Reading a nanobody interface on a CYTH domain-containing protein

The target, a CYTH domain-containing protein, is modeled with this sequence: MSTQHPPTYQQVTGTPSSEQHAASGQETLVLDGRTIISAQEPFHVLYELNTSPCDAITRACDLHKVRYQLSRADGEGQVRNRLDHIYTFKEKSTFSLRDLRKHVLIEGKTSQKRTYKETLLSSGTTGWTSCTADGHFTARIPITDRLKSSSQIVWKSPDGTTAALEARPKRRADGSLTGLAQLNVEAPLKAKDLDLLVACWMARLWRESKARLDEQLPSHKWKNFKKLARYQRNMARLGGGYAAAF

The binder is a nanobody that starts as: QVQLVESGGGLVQAGGSLRLSCAASGFTFSDYAMAWFRRAPGKEREFVAAILMLGDIAFYTDSVKGRFTISRDHAKNTVSLQMNSLRPEDTAVYYCAAAKKYSRIQLPEEYDYWGQGTRVTVSA

The two are predicted to dock like this:
Amino acid sequence: MSTQHPPTYQQVTGTPSSEQHAASGQETLVLDGRTIISAQEPFHVLYELNTSPCDAITRACDLHKVRYQLSRADGEGQVRNRLDHIYTFKEKSTFSLRDLRKHVLIEGKTSQKRTYKETLLSSGTTGWTSCTADGHFTARIPITDRLKSSSQIVWKSPDGTTAALEARPKRRADGSLTGLAQLNVEAPLKAKDLDLLVACWMARLWRESKARLDEQLPSHKWKNFKKLARYQRNMARLGGGYAAAF
Amino acid sequence: QVQLVESGGGLVQAGGSLRLSCAASGFTFSDYAMAWFRRAPGKEREFVAAILMLGDIAFYTDSVKGRFTISRDHAKNTVSLQMNSLRPEDTAVYYCAAAKKYSRIQLPEEYDYWGQGTRVTVSA
């Protein structure tokens, strides 16, 4: 009987302090439904959302950071996780007809004595394939690739360095996914900078998905109906609701 | 009534190849991430590979990268592990596992369903 096992949890547990995950500069993040997982060992889920940003009928998305803690309650080390609510994404209304850009408020939360600052994410004038969080990140498709629907989106830090490359989700004609969204982090980032980059990435995907659906619909009535139908379907699916059973 | 049934194990010489298969039934296959774990004699189960629900993203433990390939077939409800350039250290019972929700995909306790295992022996 082997008495020695590699400690697969040492990278997962982190430190006993509430140390935040930081990017080392070569890390791929994958959005799988509502979870964001690192594609490098130990393959943690790093973030969760309350809903998939690619199912873009909700008014708001909540982003949680997954924290892994070692529990010592029984005198044995067990790894537990905690979800810290760090951001909420909200649509922000345009106040001027001259402003053709759309906006998302990335509302920072206070969780476990950590306060995240509010940030505004603004689209390009032609849509959400480009966006800017002033003083933080910009995203765009390079000019040489603008005609390609599968082009990567380049995220840059304020100093102009490439922070990450985004592979957009791939879809069939019926809208179902054939390829998951990915973010390839290309540069070292402090923990809160990575958190904000992930928030911007999720907000961009959320708004891009919603924009695609809005282009298919001629009126606000369909948008309201779809939100109501999804709400009712979700309540019925959980087996506990009186949502329109019919 | 959930079943995961592994097959394709056996004896092979070092440098050889095997293909493991896992047939899934009794749950909605497309809602689950699928993984292979292995248990060598006298050791705990260790993560080998996982493949996400769409089948486009796979994760591998470092010792098998470039040698093993995980894949899934949604039409047949199967997940497979192609094992090339086998080494004696790969000798283990290989288990198929399924998880709908997970925080740490490499941890056995995150998986809801398990197969019985198929034995792989790699001789020197």
């Amino acid at each position: 009987m082997s008495t020695q096992h590699p400690p697969t949890y040492q990278q997962v547990t982190g430190t006993p302090s509430s140390e935040q995950h930081a990017a080392s500069g070569q890390e791929t993040l994958v959005l799988d439904g509502r979870t964001i997982i690192s594609a490098q060992e130990p393959f943690h889920v790093l973030y969760e959302l309350n809903t998939s940003p690619c199912d873009a009928i909700t008014r708001a998305c909540d982003l949680h950071k997954v924290r892994y803690q070692l529990s010592r309650a029984d005198g044995e080390g067990q790894v537990r996780n905690r979800l810290d609510h760090i951001y909420t994404f909200k649509e922000k209304s345009t106040f001027s007809l001259r402003d053709l850009r759309k906006h998302v408020l990335i509302e920072g939360k206070t969780s476990q004595k950590r306060t995240y600052k509010e940030t505004l994410l603004s689209s390009g004038t032609t849509g959400w394939t480009s966006c800017t969080a002033d003083g933080h990140f910009t995203a765009r498709i390079p000019i040489t690739d603008r005609l390609k629907s599968s082009s990567q989106i380049v995220w840059k830090s304020p100093d102009g360095t490439t922070a990450a490359l985004e592979a957009r989700p791939k879809r069939r004609a019926d809208g179902s996914l054939t390829g998951l969204a990915q973010l390839n982090v290309e540069a070292p980032l402090k923990a809160k900078d990575l958190d904000l980059l992930v928030a911007c990435w999720m907000a961009r995907l959320w708004r891009e998905s919603k924009a695609r659906l809005d282009e298919q619909l001629p009126s606000h009535k369909w948008k309201n109906f779809k939100k109501l139908a999804r709400y009712q379907r979700n309540m019925a699916r959980l087996g506990g609701g009186y949502a329109a059973a019919f | 009534q959930v079943q995961l049934v592994e097959s394709g194990g056996g004896l092979v010489q070092a440098g050889g190849s095997l293909r493991l298969s896992c047939a899934a039934s009794g749950f909605t296959f497309s809602d689950y991430a699928m993984a292979w774990f292995r248990r060598a004699p006298g050791k705990e189960r260790e993560f080998v590979a996982a493949i996400l629900m769409l089948g486009d993203i796979a994760f591998y433990t470092d010792s098998v990268k470039g040698r093993f390939t995980i894949s899934r077939d949604h039409a047949k409800n199967t997940v497979s592990l192609q094992m090339n350039s086998l080494r004696p250290e790969d000798t283990a019972v290989y288990y198929c596992a399924a998880a709908k929700k997970y925080s740490r995909i490499q941890l056995p306790e995150e998986y809801d369903y398990w197969g019985q295992g198929t034995r792989v022996t790699v001789s020197a």

The site spans several target strands and loops. The nanobody's CDR2 loop lies against target Val30, Asp32 and the stretch from Leu177 to Leu180, while CDR3 covers target Pro42 to Val45 and reaches Tyr68 and Asn81. Both loops meet a hydrophobic patch formed by target Ile37 and Phe43. Numbering is sequential along each chain, and residues belong to the binder unless marked as the target's.

All structures and binding effects here are computed estimates, and none has been tested by experiment. Each mutant is built from and compared with the reference, the best design so far, initially the starting nanobody.

What does Leu54→Pro do to a CDR2 residue that rests against target Leu177, Gly179 and Leu180? It is predicted to impair binding, so leucine stays. The mutant cannot be placed reliably, leaving its contacts unknown. Proline probably gives up hydrophobic contact and restricts the loop's backbone.

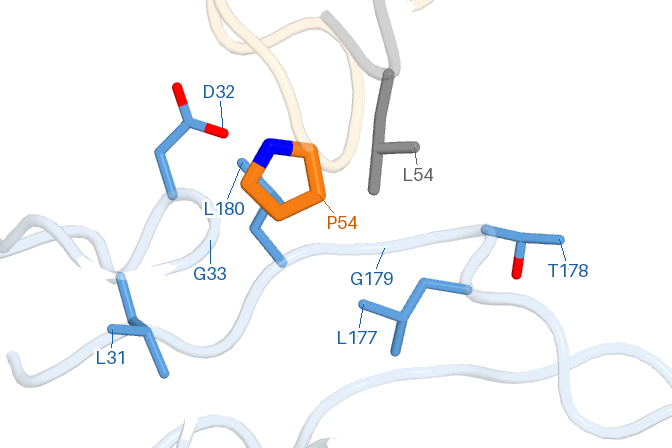
Leu54→Pro is overlaid on the reference pose near target Leu177 to Leu180, with the old side chain gray, the new one orange and target residues blue. Only one of the repeated predictions is pictured each time, with dashes for its possible hydrogen bonds; the text follows the consensus of the predictions, so the two can differ.

How does Ser103→Val fare in CDR3, where serine hydrogen-bonds to target Asn81 and, through its backbone, to target Val45 and Tyr68? Predicted binding is about the same, and the reference stands. In a shifted pose, valine keeps the backbone bond to target Val45 and touches target Tyr68. The added packing may just offset the lost hydrogen bonds.

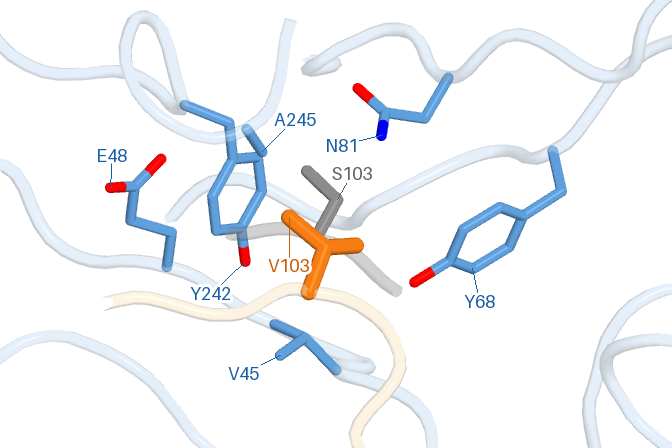
Ser103→Val is shown among target Val45, Glu48, Tyr68 and Asn81.

What follows from Asp56→Tyr, given that this CDR2 aspartate touches target Gly179 and hydrogen-bonds to the backbone of target Leu180? The change is predicted to weaken binding and is dropped. No dependable pose emerges, but a bulky ring is plausibly a poor substitute for a short hydrogen-bond acceptor so close to the target's backbone.

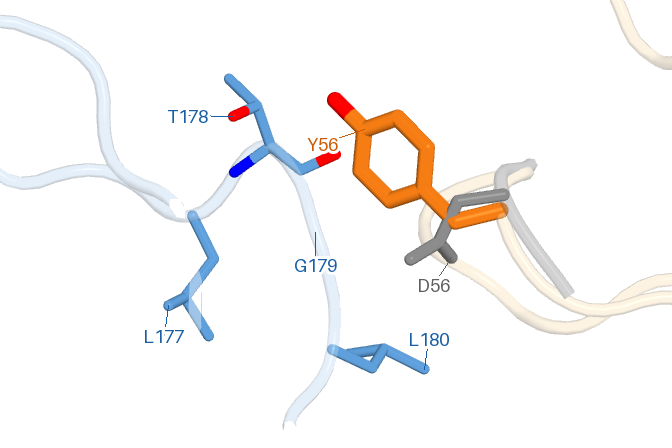
Asp56→Tyr is overlaid on the reference pose beside target Gly179 and Leu180.

What about Ser103→Leu, again replacing the serine bonded to target Val45, Tyr68 and Asn81? This mutant is predicted to improve binding and becomes the reference. The pose shifts, and leucine lies against each of those residues while preserving the backbone bond to target Val45. Its extra length appears to reach surface that valine cannot.

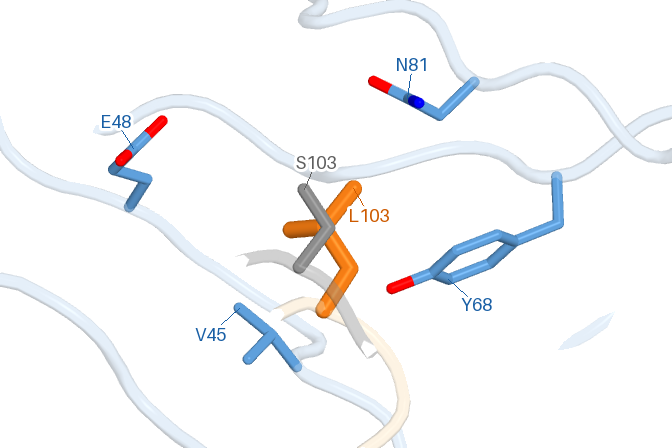
Ser103→Leu is shown with target Val45, Glu48, Tyr68 and Asn81.

Does Gln106→Asn matter, when this CDR3 glutamine touches target Pro42 and hydrogen-bonds to its backbone and to target His44? Binding is predicted to stay much as it is, so glutamine remains. Asparagine keeps the interactions with target Pro42 and adds contact with target Phe43, but loses the histidine bond. As the pose shifts, Leu103 stops packing against target Val45 and Ile105 leaves target Ile37. Gains and losses may cancel.

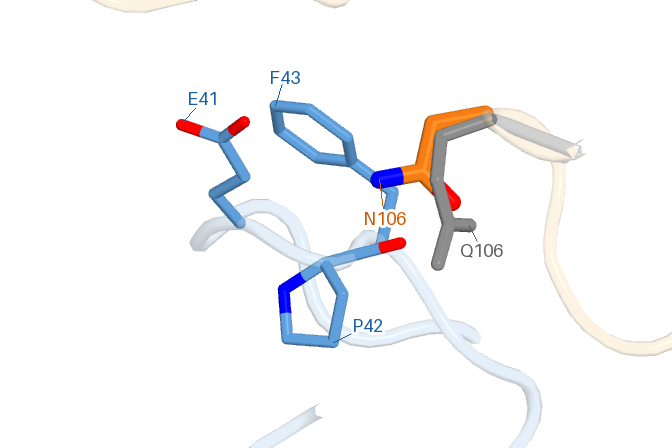
Gln106→Asn appears beside target Glu41, Pro42 and Phe43, with the earlier binder overlaid on the new pose.

What happens with Ile105→Leu, where CDR3 sits on target Ile37 and Phe43? The change is predicted to strengthen binding and is carried forward. Leucine retains that packing and gains a backbone-to-backbone hydrogen bond with target Phe43, although Gln106 loses its bond to target Pro42. Moving the side chain's branch point outward may let the backbones pair more easily.

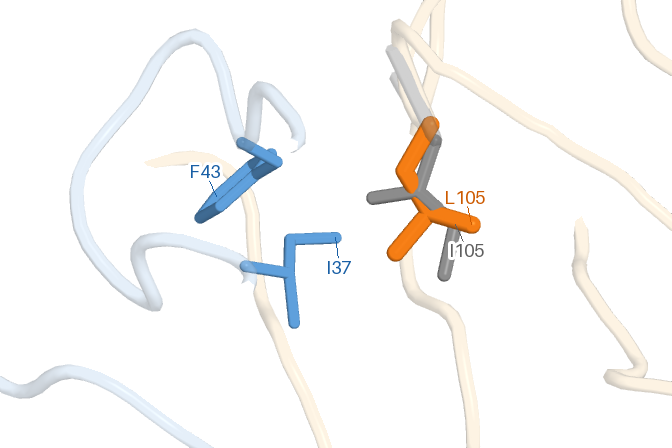
Ile105→Leu is shown against target Ile37 and Phe43.

How do Leu54→Thr/Asp56→Tyr/Leu105→Met act together? In the reference, Leu54 covers target Leu177 to Leu180, Asp56 bonds to the backbone of target Leu180, and Leu105 holds target Ile37 and Phe43. The combination is predicted to impair binding severely and is set aside. There is no trustworthy pose to inspect. Tyr56, already unfavorable alone, is a likely contributor, but the other changes may share the blame.

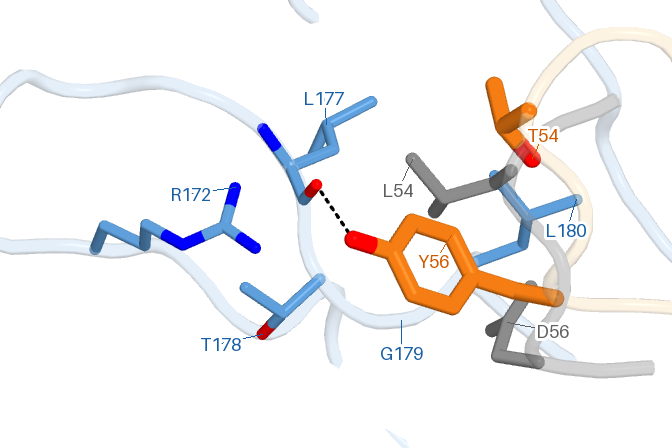
The Leu54→Thr/Asp56→Tyr changes are shown near target Arg172 and Leu177 to Leu180.

What is the effect of Leu52→Gly, at a CDR2 position touching target Asp32 and Leu180? It is predicted to weaken binding greatly, and the reference is kept. The mutant's placement is too uncertain to give contacts. Removing the side chain could both leave a gap and make the loop more flexible.

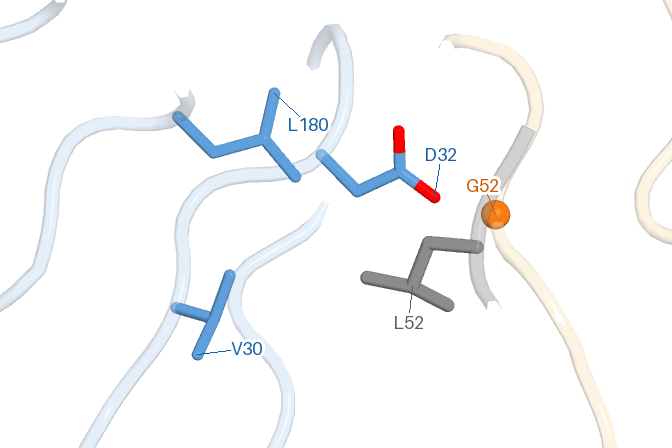
Leu52→Gly is shown beside target Val30, Asp32 and Leu180.

What comes of Met53→Arg next door, where methionine only grazes target Asp32? It is predicted to improve binding, giving a new reference. Arginine forms a salt bridge with that aspartate, while contact with target Ile37 passes from Leu105 to Leu52. The likely benefit is a long, positive side chain pairing with a negative charge that methionine hardly uses.

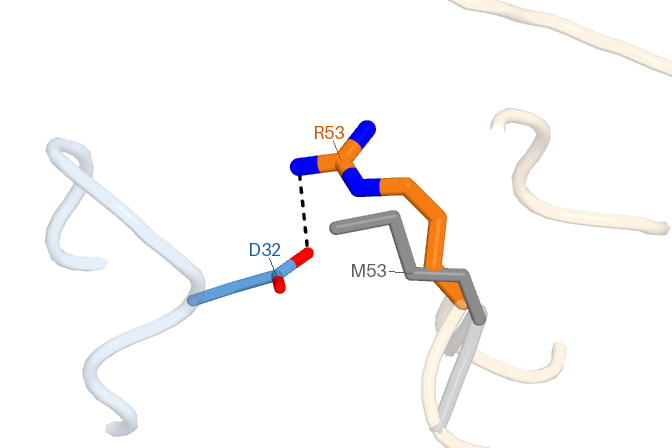
Met53→Arg is shown with target Asp32.

How does Leu103→Ala affect the spot where leucine meets target Val45, Tyr68 and Asn81? The mutant is predicted to impair binding and is not kept. Alanine preserves the backbone hydrogen bonds, but packs only against target Tyr68. The lost coverage seems to outweigh adjustments elsewhere, including a new bond from Arg104 to the backbone of target Val79.

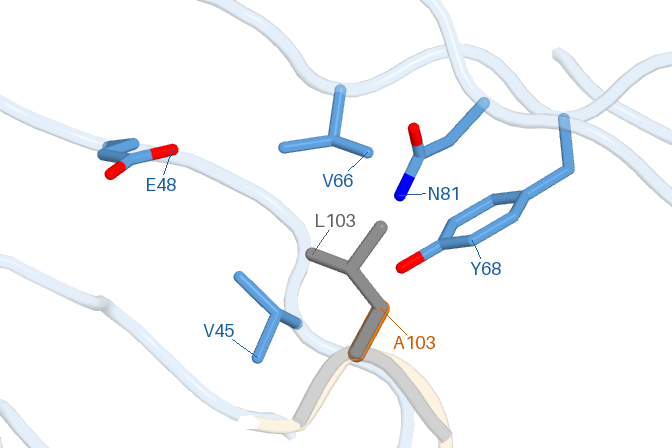
Leu103→Ala is shown among target Val45, Glu48, Val66, Tyr68 and Asn81.

What results from Ile57→Val/Leu103→Tyr/Leu107→Ser? Ile57 in CDR2 touches target Val30, Leu180 and Gln182, Leu103 covers target Val45, Tyr68 and Asn81, and Leu107 in CDR3 makes no lasting contact. Together the changes are predicted to strengthen binding, and all enter the reference. Tyr103 keeps leucine's contacts, extends to target Glu48 and Val66, and hydrogen-bonds to that glutamate. Val57 loses target Gln182, and Ser107 stays unengaged. Elsewhere, Leu52 and Tyr102 leave target Ile37 as Leu105 regains it, Gln106 bonds to target Glu41, and Lys101 nears the similarly charged target Arg34. Tyrosine's ring and hydroxyl offer a plausible explanation, though this mutant cannot assign credit.

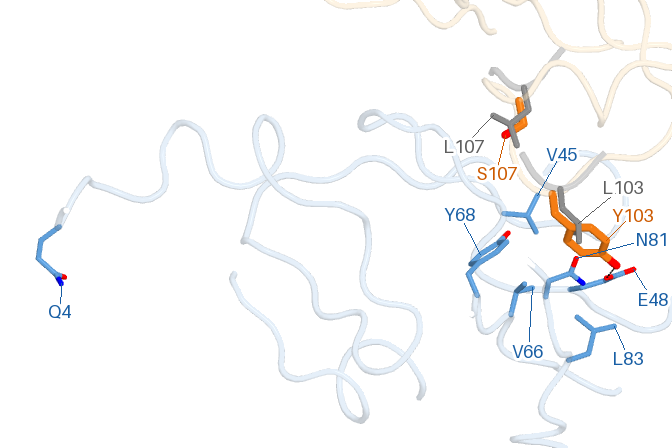
The Leu103→Tyr/Leu107→Ser changes are shown with target residues including Val45, Glu48, Val66, Tyr68 and Asn81.

Where does Tyr103→Phe/Leu105→Asp/Gln106→Ser lead? These replace the tyrosine bonded to target Glu48, the leucine on target Ile37 and Phe43, and the glutamine along target Glu41 to Phe43. The mutant is predicted to weaken binding sharply and is discarded. In an altered pose, Phe103 moves onto the hydrophobic patch, Asp105 lies by target Pro6 and His44, and Ser106 bonds to the backbones of target Gln4 and Phe43. Tyr102 loses its bond to target Asp32. A charge at 105 may be unwelcome on the patch, but its effect cannot be separated from the others.

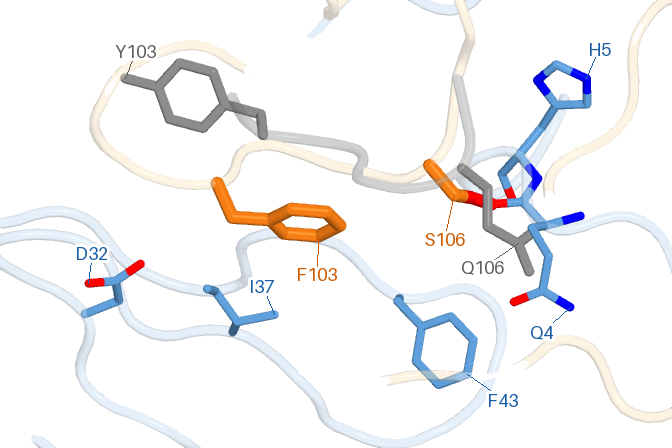
The Tyr103→Phe/Gln106→Ser changes appear near target Gln4, Ile37 and Phe43, with the earlier binder overlaid on the new pose.

What do Arg53→His/Phe59→His/Lys101→Ser bring? Arg53 pairs with target Asp32, Phe59 in CDR2 rests on target Ile37, Ala39 and Phe43, and Lys101 in CDR3 sits near target Arg34. The set is predicted to impair binding greatly, so the reference holds. His53 makes a hydrogen bond in place of the salt bridge, His59 retains only target Phe43, and Ser101 has no stable partner. Gln106 also lets go of target Glu41. Lost charge pairing and packing probably outweigh any relief from repulsion, although no change is tested alone.

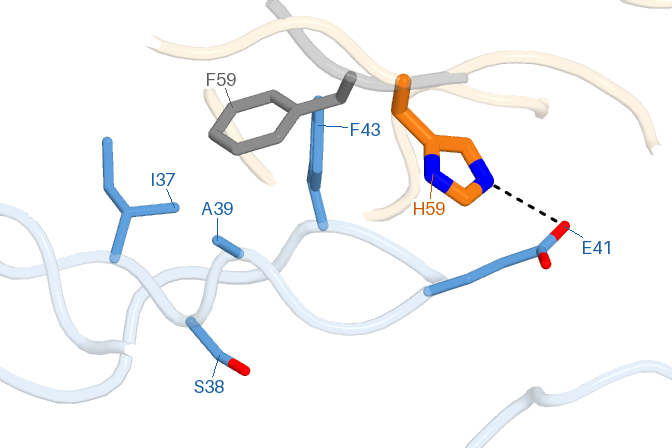
The Phe59→His change is shown beside target Ile37, Ala39 and Phe43.

Does Val57→Ile make a difference where valine touches target Val30 and Leu180? Predicted binding is essentially unchanged, and valine stays. Isoleucine restores contact with target Gln182, apparently to little effect. This suggests that the earlier combined gain comes from Leu103→Tyr/Leu107→Ser, with the contacts pointing toward the tyrosine.

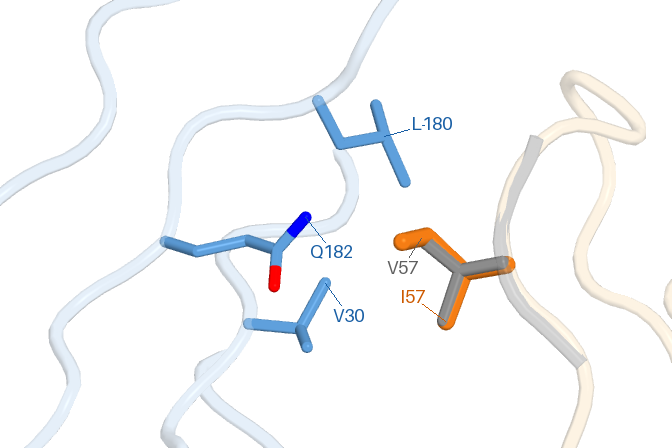
Val57→Ile is shown with target Val30, Leu180 and Gln182.

The best design overall carries Met53→Arg/Ile57→Val/Ser103→Tyr/Ile105→Leu/Leu107→Ser. Its interface is modeled with confidence, and it is predicted to bind far better than the starting nanobody.

Its sequence is: QVQLVESGGGLVQAGGSLRLSCAASGFTFSDYAMAWFRRAPGKEREFVAAILRLGDVAFYTDSVKGRFTISRDHAKNTVSLQMNSLRPEDTAVYYCAAAKKYYRLQSPEEYDYWGQGTRVTVSA

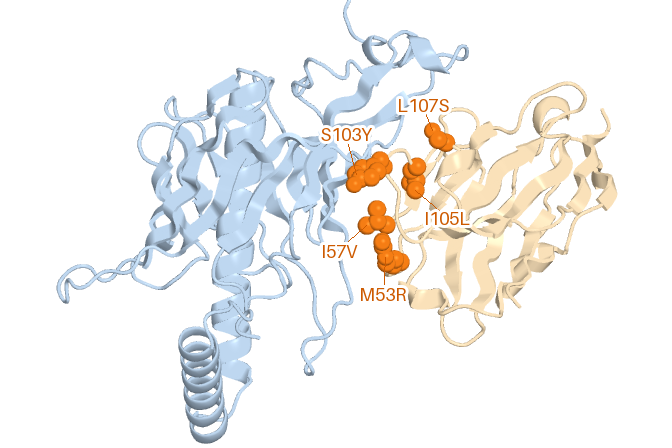
The whole final complex shows the target in pale blue and the binder in pale orange, with side chains that differ from the start as orange spheres.

For this target, the predictions favor a CDR2 with leucines at 52 and 54 around target Leu180, aspartate at 56 bonded to that residue's backbone, and arginine at 53 opposite target Asp32. In CDR3 they favor a large side chain at 103, with tyrosine able to reach target Glu48, and leucine at 105, which joins Phe59 on target Ile37 and Phe43. Valine and isoleucine serve about equally at 57, as do glutamine and asparagine at 106. The predictions argue against glycine at 52, proline at 54, tyrosine at 56 and alanine at 103. Less directly, since the evidence comes from combined changes, they also discourage putting polar or charged side chains on the hydrophobic patch at binder positions 59 and 105.